# Antibody Fv variants against a ribonuclease P protein

The target is the protein component of ribonuclease P, a tRNA-processing enzyme, from Propionibacteriaceae. The site spans strands and neighboring helices, where basic side chains lie among hydrophobic patches.

Target sequence: MLPAALRMRSAAEFRRTISSGVRSGRSTLVVHAHQPVTDGGGTTTVGFVVSKAVGGAVVRNRVKRRLRHLSVPLLAETPAGTRVVVRALPPAATAPELGNDLRGAWHGCLRKLAAYRPKQPAPETARR

Starting Fv: VH: QVQLVQSGAEVKKPGASVKVSCKASGYTIDVYDLNWMRQAPGQGLEWMGWIITVIDSPTYADKFQGRVTFTLDTSISTAYMELSRLRSDDTAVYYCAREALTDYPGALEKWGQGTLVTVSS VL: DVVMTQSPLSLPVTLGQPASISCRSSQSLLNRFGTNLLHWYLQKPGQSPQLLIYLVSKRAWGVPDRFSGSGSGTDFTLKISRVEAEDVGVYYCMQTVQSPFTFGQGTKLEIK

Co-folded model of the target and the binder:
């Protein structure tokens, strides 16, 4: 069960995470992740968005519930202050690889965030 | 089979508004994010902004902020760009394009056929 | 705004010969994660633009092997190993490292 305190609630946070974050895509979903500079040390949150092409409301709600369940162990290994958005694509309704895709895409985002070094104005070549 | 089909050419007077439609065929519009560009006659491409379709959230280039609106009607799989207070230098072909599913934004894999908007007195 | 400068602006080429187009940016296109956000499009006469190359060097679906891209930072190159008649059109580079996303002015490729 995903605790309510870890659920992303504001439209502004969804937009910022999708537009300003890193992303990692798989066949069934895309994961976005962002670490706002001004929210260091805050609670990590996750939000879920499901394309209408995935199915009707019943199907989309089922996909959200599955993704919420699958995200619990991933949140436990995610640094504080991280915002995560999971965007489900049409294959998410039925594909058996949903859990593997979520883990792979989520870890892909964490690797990209870990390479990020704020406040280090070192020469450009040092980051390659 | 995947297409972005735009509305037809328009002629407008200065000060009017225009609304260009972009209909997704072969897929549902909120699966991929959508960008809008324009191209004045004999000129290069200019980015106007994009919309995160799944959350209906637009971002506009500063040049167009206050004059342009991107909207979405997912029930008919159609996106819209409305540009107001038209000037003669808004005469251009307007394009919608969908973003590829890559790790980073900007790869525009599918473009509409373009919509010519002519602004003249 | 990131200014994208293409060279040459007009490129007459003999059929079957190589062609090379340069794109330079006013600031680095390398994001904080080590990826250069630079893409190439071809606009054939009377058509809308089509994606050729994304992320510097990755060919879009259906793009022939004779197209290749390279570069990093502020300097990027699109190469065509052997120009075909169907390659005629205007080539644009585009950066997506920061808003507003910007295009180069275009390079018009023509057969001599």
């Amino acid at each position: 069960m995903l605790p309510a305190a870890l659920r992303m609630r504001s439209a502004a946070e969804f937009r910022r995470t999708i537009s300003s974050g890193v992303r990692s895509g798989r066949s069934t979903l895309v994961v976005h992740a962002h670490q706002p500079v001004t929210d260091g040390g805050g609670t990590t949150t996750v939000g879920f968005v499901v394309s209408k092409a995935v199915g009707g409301a019943v199907v989309r709600n089922r996909v959200k519930r599955r993704l919420r369940h699958l995200s619990v162990p991933l949140l436990a290994e995610t640094p504080a202050g991280t915002r995560v958005v999971v965007r489900a694509l049409p294959p998410a309704a039925t594909a058996p690889e949903l859990g593997n895709d979520l883990r792979g895409a989520w870890h892909g985002c964490l690797r990209k965030l870990a390479a990020y070094r704020p406040k280090q104005p070192a020469p450009e070549t040092a980051r390659r | 089979q995947v297409q972005l089909v735009q509305s037809g050419a328009e002629v407008k007077k200065p000060g009017a508004s225009v609304k260009v439609s972009c209909k997704a065929s072969g897929y549902t519009i909120d699966v991929y994010d959508l960008n809008w560009m324009r191209q004045a006659p004999g000129q290069g491409l200019e980015w106007m902004g994009w919309i995160i379709t799944v959350i209906d959230s637009p971002t506009y280039a500063d040049k167009f902020q206050g004059r342009v609106t991107f909207t979405l009607d997912t029930s008919i799989s159609t996106a819209y760009m409305e540009l107001s207070r038209l000037r003669s230098d808004d005469t251009a072909v307007y394009y919608c394009a969908r973003e590829a599913l890559t790790d980073y934004p900007g790869a525009l894999e599918k473009w509409g056929q373009g919509t010519l908007v002519t602004v003249s007195s | 705004d990131v200014v994208m400068t293409q060279s040459p602006l007009s490129l007459p080429v003999t059929l079957g010969q190589p062609a090379s187009i340069s794109c330079r940016s006013s600031q680095s296109l390398l994001n904080r994660f080590g990826t250069n956000l630079l893409h190439w499009y071809l606009q054939k006469p009377g058509q809308s633009p089509q994606l050729l190359i994304y992320l510097v060097s990755k060919r879009a679906w259906g793009v022939p092997d004779r197209f290749s891209g390279s570069g990093s930072g502020t300097d990027f190159t699109l190469k065509i190993s052997r120009v075909e008649a169907e390659d005629v059109g205007v080539y644009y580079c585009m950066q997506t490292v920061q808003s507003p996303f910007t295009f180069g002015q275009g390079t018009k490729l023509e057969i001599k």

All structures, and all gains, losses and neutral effects, are computational estimates rather than measurements. Residues are numbered sequentially along each chain, not by an antibody scheme. Binder residues are marked heavy or light, and each design is compared with the parent, the best design so far.

## 1. Heavy I55V and light R32W

Heavy I55 in CDR-H2 rests against target R15, while light R32 in CDR-L1 grazes target Y116 through K119. The predicted outcome of the two swaps is a decline in binding, and the parent stays.

Heavy V55 contacts target I18 and V49 instead, and light W32 lies against target Y116. Heavy D30 loses its backbone hydrogen bond to target R87, which may outweigh new bonds from CDR-H3, but neither swap can be blamed alone.

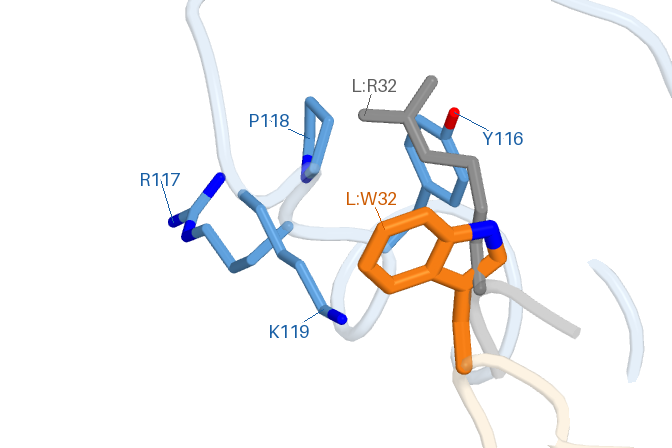
Light R32W beside target Y116 through K119, with the old side chain gray, the new one orange and target residues blue. These views use one predicted model apiece and draw its polar contacts as dashes; the discussion ignores those that don't recur across predictions.

## 2. Heavy S57D and light R32G

Heavy S57 in CDR-H2 hydrogen-bonds to target R15, and light R32 skims the target's Y116 loop. Relative to the parent, these swaps seem to disfavor complex formation in the model and are dropped.

Heavy D57 forms a salt bridge with target R15, so the contacts do not explain the decline. Glycine may loosen CDR-L1, or the aspartate may be costly to strip of water.

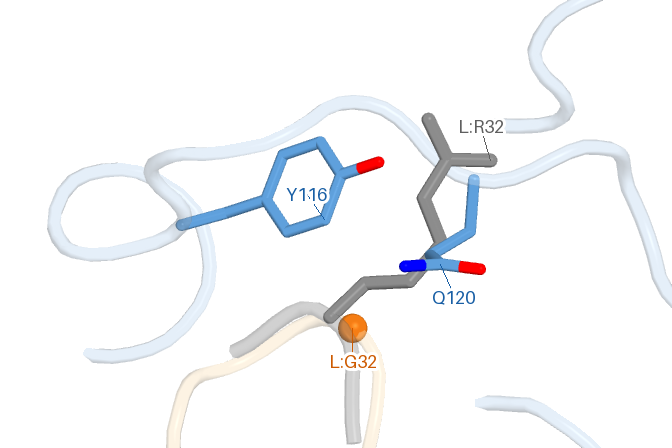
Light R32G near target Y116 and Q120, with the old binder laid onto the new pose.

## 3. Light R32N

Light R32, only loosely in touch with the target's Y116 loop, is now swapped alone. Given asparagine, the binder is expected to bind better, and this design becomes the parent.

Light N32 settles against target Y116, and the backbones of heavy T102 and Y104 gain hydrogen bonds to target R23. In this setting, removing a positive charge near target R117 and K119 may help.

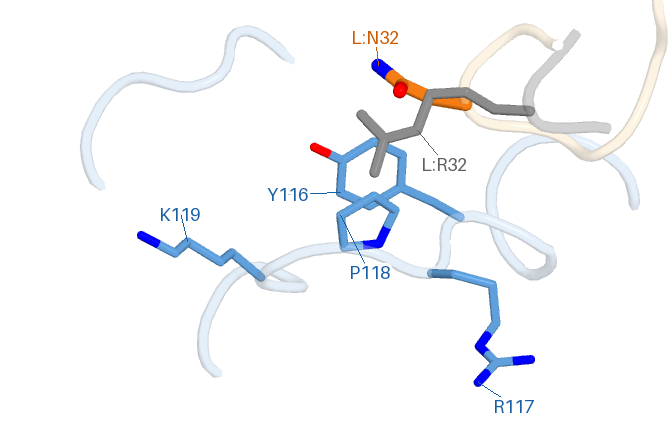
Light R32N with target Y116 through K119.

## 4. Heavy T102Y and light F33Y

Heavy T102 in CDR-H3 bonds through its backbone to target R23, and light F33 in CDR-L1 lies against target V22, L113 and Y116. The pair's computed effect on binding is favorable, and both swaps carry forward.

Heavy Y102 covers target G25 and V30. Light Y33 contacts target V22, H34 and L113, and hydrogen-bonds to target H34 and the Q35 backbone. Its hydroxyl plausibly adds polar anchoring to a hydrophobic fit, although either swap could supply the gain. Light N32 loses its close contact with target Y116.

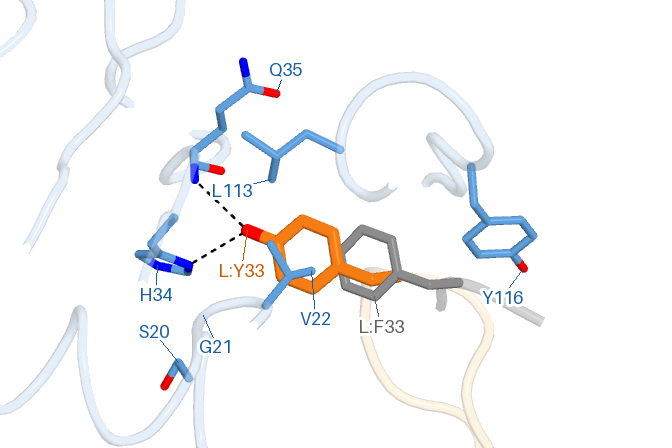
Light F33Y among target V22, H34, Q35, L113 and Y116.

## 5. Light N32T and light S99W

Light N32 now only brushes target Y116, P118 and Q120, and light S99 in CDR-L3 has no stable contact. Predicted affinity turns out about unchanged, so the parent stays.

Light T32 grazes target P118, and light W99 scarcely reaches target R15 and S19. Both appear too peripheral to matter.

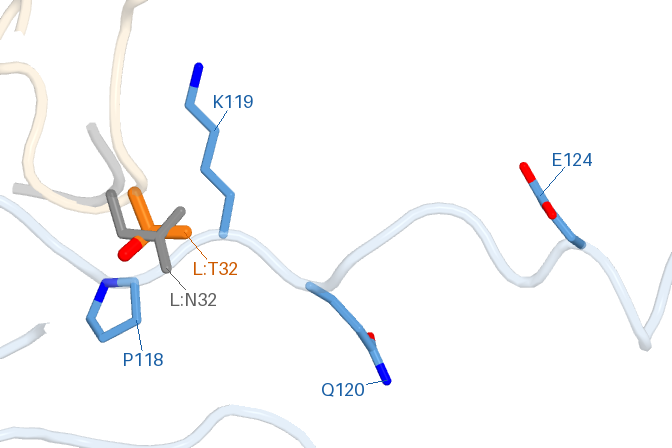
Light N32T near target P118, K119, Q120 and E124.

## 6. Heavy W50Y and light N31Y

Heavy W50 in CDR-H2 rests on target S19, while light N31 in CDR-L1 just reaches target Y116. The variant's modelled affinity comes out behind the parent's, and it is set aside.

Heavy Y50 bonds to the backbone of target R127, and light Y31 to that of target S20. These bonds may not repay the loss of the larger ring's packing on target S19.

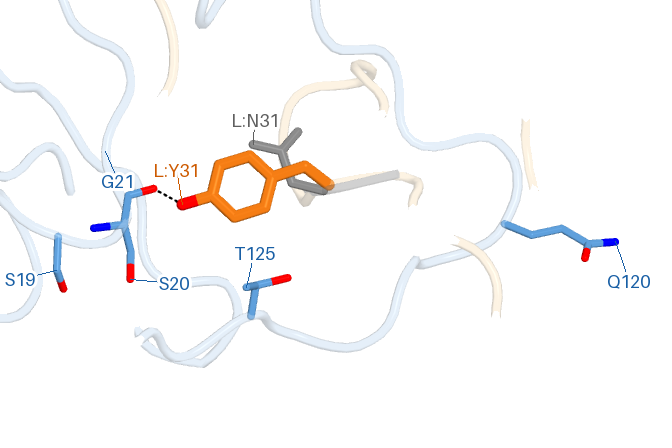
Light N31Y with target S19, S20, G21 and T125.

## 7. Heavy V54E and heavy I55Q

In CDR-H2, heavy V54 sits against target V49 and R87, and heavy I55 now meets target F14 and V49. The predicted outcome for binding is a large decline, and neither swap is kept.

The variant cannot be placed reliably on the target, so its contacts are unknown. Polar side chains probably suit this hydrophobic patch poorly, even with an arginine nearby.

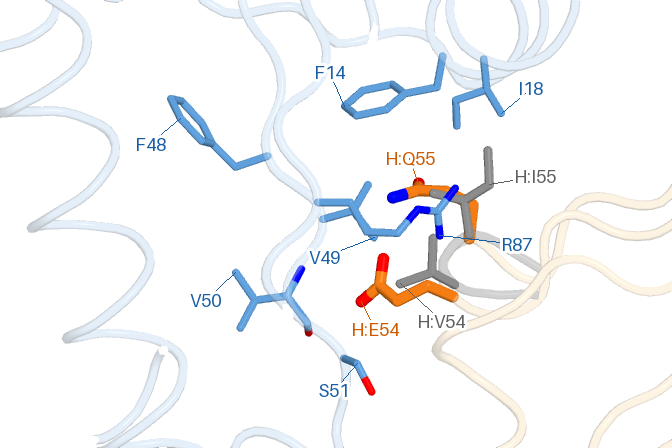
Heavy V54E and I55Q with target F14, I18, V49 and R87.

## 8. Heavy S57Q and heavy Y104L

Heavy S57 hydrogen-bonds to target R15, and heavy Y104 in CDR-H3 leans on target V22. In the model, these swaps seem to strongly disfavor complex formation, and the parent stands.

Heavy Q57 only skims target A11 and R15, and heavy L104 finds no lasting contact. Losing the hydrogen bond, the ring's packing or both may account for the drop.

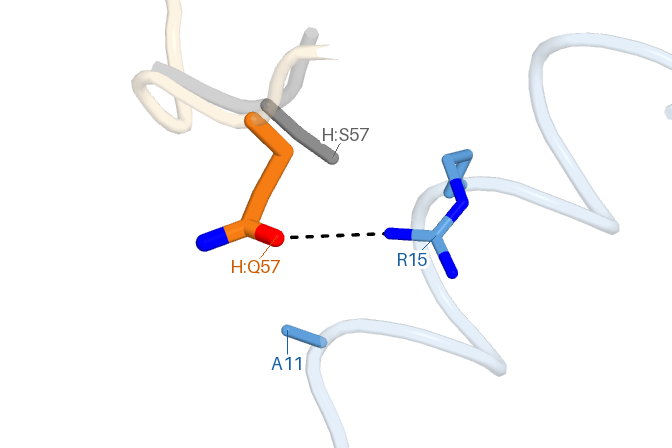
Heavy S57Q near target A11 and R15.

## 9. Heavy P58L and heavy Y104F

Heavy P58 in CDR-H2 has no consistent contact in this parent, while heavy Y104 touches target V22. Given both swaps, the binder is expected to bind much as before, and neither is retained.

Heavy L58 remains unengaged, and heavy F104 lies on target G21 and V22. Together with design 8, this suggests that the ring matters more than its hydroxyl.

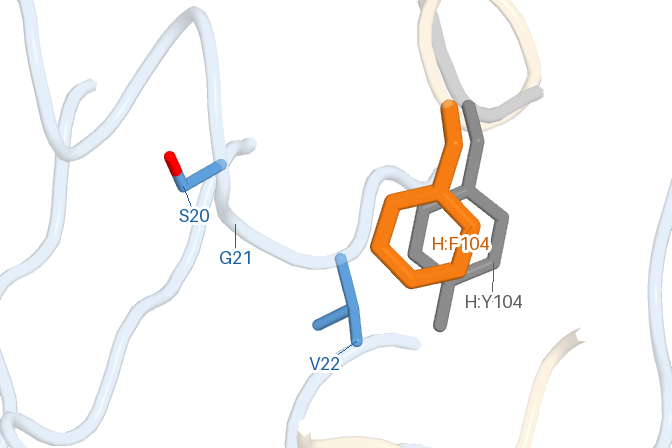
Heavy Y104F beside target S20, G21 and V22.

## 10. Heavy T28A and light N32R

Heavy T28 in CDR-H1 contacts target A53, and light N32 brushes target Y116, P118 and Q120. The computed effect on binding is favorable, making this the new parent.

Heavy A28 hardly reaches target A53. Light R32, the starting residue restored, now bonds to the backbone of target Q35 and lies against target V37. The contrast with design 3 suggests that arginine's value depends on its surroundings, perhaps on light Y33, although its effect is not isolated here.

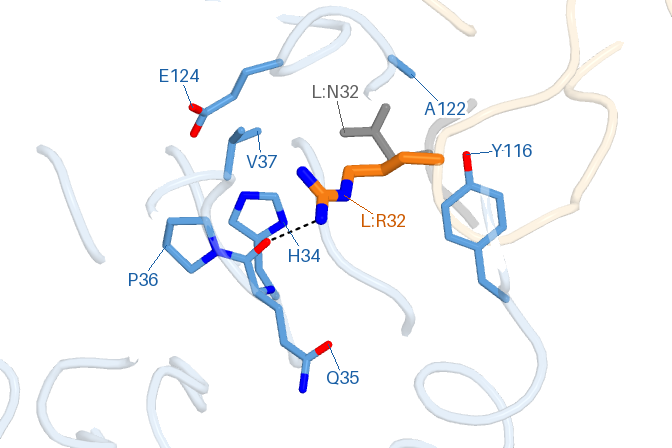
Light N32R with target H34, Q35, P36 and V37.

## 11. Heavy A28V and heavy Y102F

Heavy A28 grazes target A53, and heavy Y102 covers target G25, V30 and L89. Predicted affinity turns out essentially unchanged, and the parent stays.

Heavy V28 regains contact with target A53, and heavy F102 still covers target G25 and V30. Target R23 loses its salt bridge with heavy E99 but gains a bond to the heavy D103 backbone, changes that may offset each other.

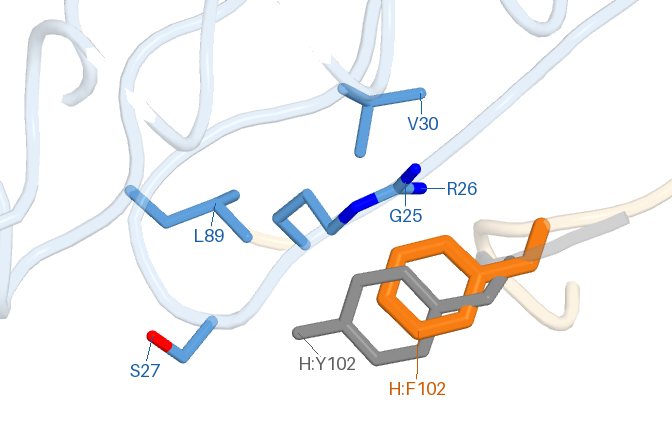
Heavy Y102F beside target G25, V30 and L89.

## 12. Light Y33W

Light Y33 fits against target V22, H34 and L113, with hydrogen bonds to target H34 and Q35. The tryptophan variant's modelled affinity comes out behind, so tyrosine stays.

Light W33 keeps the packing and adds target G21, but makes neither hydrogen bond. This single swap suggests that those bonds are worth more than extra ring surface.

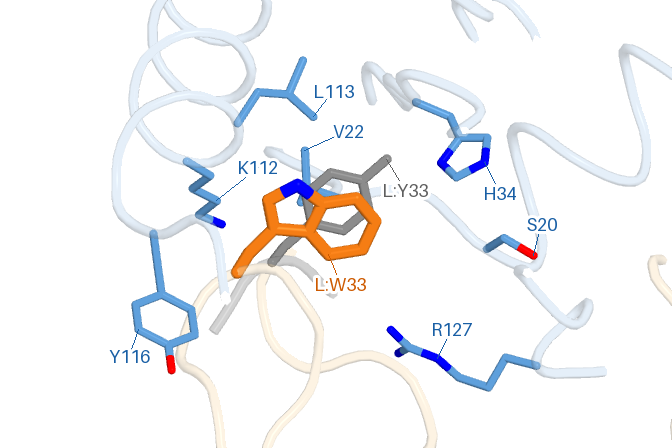
Light Y33W among target V22, H34 and L113.

## 13. Heavy L101Y and light F101Y

Heavy L101 in CDR-H3 touches target V30 and L89, and light F101 in CDR-L3 touches target R127. The predicted outcome is no clear change in binding, and the swaps are not kept.

Neither tyrosine holds a stable contact, which suggests that the original contacts contribute little.

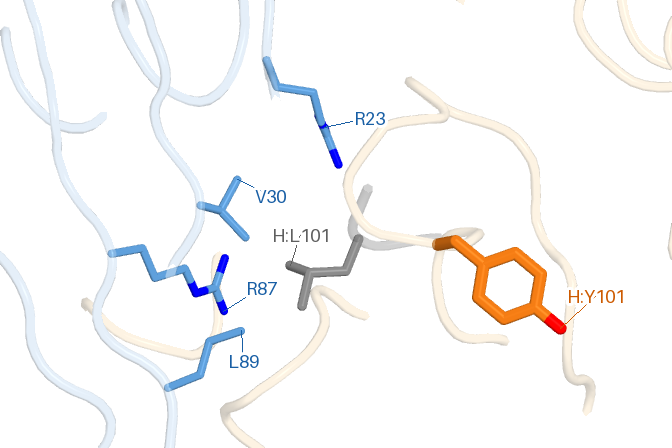
Heavy L101Y near target R23, V30, R87 and L89.

## 14. Light G34F

Light G34 in CDR-L1 lies just within reach of target Y116. In the model, phenylalanine seems to leave complex formation unaffected, and the parent stands.

The new ring rests on target Y116 and R117. Packing on this possibly mobile loop may bring little net benefit.

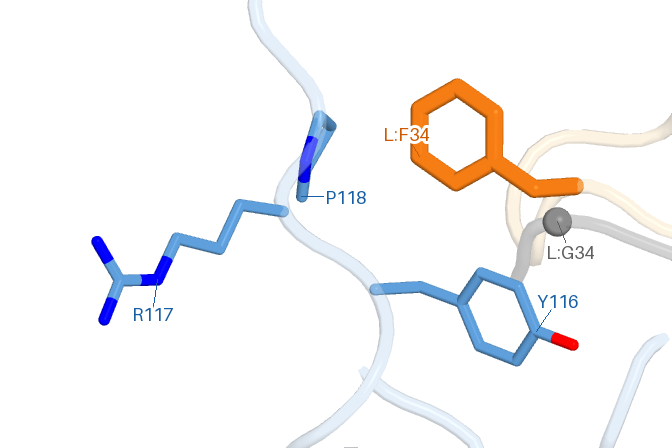
Light G34F beside target Y116, R117 and P118.

## 15. Heavy Y102T and light F101Y

Heavy Y102 covers target G25, V30 and L89, and light F101 meets target R127. Given these swaps, the binder is expected to bind about as well, and the parent is retained.

Heavy T102 only grazes target R23, and light Y101 disengages. Heavy D103 may compensate through a backbone bond to target R23 and packing on target K112. The result hints that light F33Y supplies much of the gain in design 4.

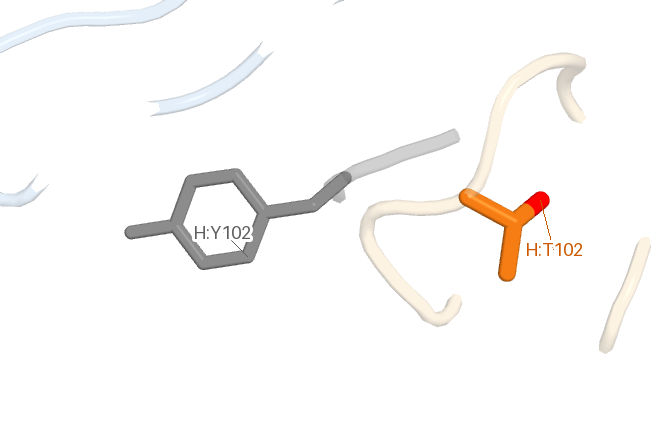
Heavy Y102T, with the old binder laid onto the new pose and no target residue close enough to draw.

## 16. Heavy D30L and heavy L101D

Heavy D30 in CDR-H1 hydrogen-bonds to target S51, the K52 backbone and, through its own backbone, R87. Heavy L101 touches target V30 and L89. The computed effect on binding is strongly unfavorable, and both swaps are dropped.

Heavy L30 merely rests on target S51, heavy D101 has no stable partner, and heavy T53 loses its bond to target R87. Since design 13 tolerates losing the heavy L101 contacts, the broken hydrogen bonds are the likelier cause, though a charge near hydrophobic residues may also hurt.

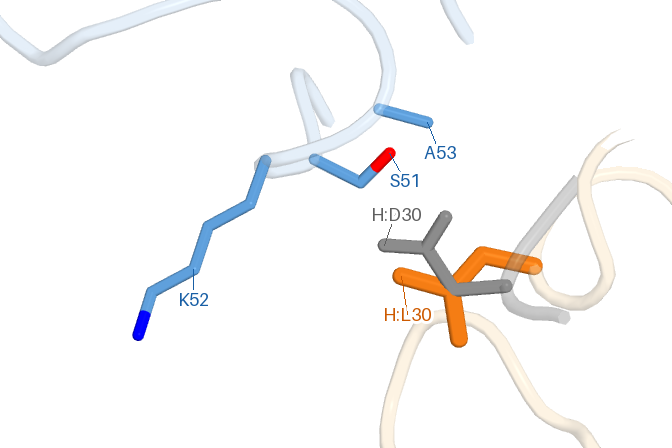
Heavy D30L with target S51, K52 and A53.

## The best design and what the target favors

Design 10 ranks best, with predicted binding far better than the start's. It carries heavy T28A, heavy T102Y and light F33Y, with light position 32 back at arginine.

Final Fv: VH: QVQLVQSGAEVKKPGASVKVSCKASGYAIDVYDLNWMRQAPGQGLEWMGWIITVIDSPTYADKFQGRVTFTLDTSISTAYMELSRLRSDDTAVYYCAREALYDYPGALEKWGQGTLVTVSS VL: DVVMTQSPLSLPVTLGQPASISCRSSQSLLNRYGTNLLHWYLQKPGQSPQLLIYLVSKRAWGVPDRFSGSGSGTDFTLKISRVEAEDVGVYYCMQTVQSPFTFGQGTKLEIK

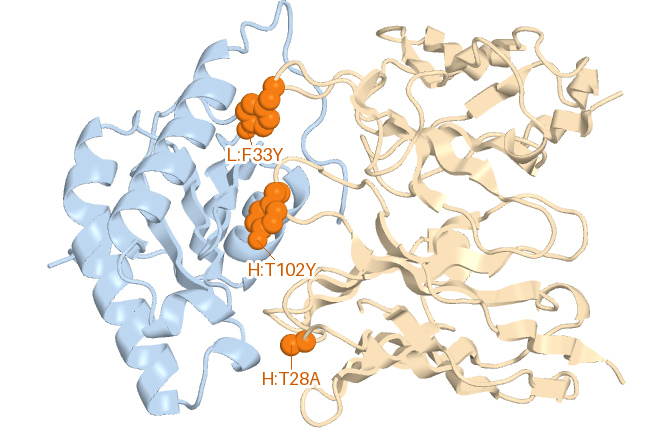
The final complex, with the target pale blue, the binder pale orange and side chains that differ from the start as orange spheres.

The predictions favor a heavy chain that combines well-placed polar groups with hydrophobic packing. Heavy D30 bonds to target S51 and K52, and the small heavy S57 to target R15. Heavy V54 and I55 cover the patch around target V49, with tryptophan favored at heavy 50 and an aromatic ring at heavy 104. These preferences all come from paired swaps. Heavy D33, E99 and D103 form salt bridges with target R87, R23 and K112, respectively, but are untested.

On the light chain, the predictions favor tyrosine at 33, whose ring packs while its hydroxyl can reach target H34 and Q35. The preferred residue at light 32 depends on context, and heavy 101, heavy 102 and light 34 tolerate some variation. The changes to avoid are those that put polar groups on the hydrophobic patch or trade established hydrogen bonds for bulk.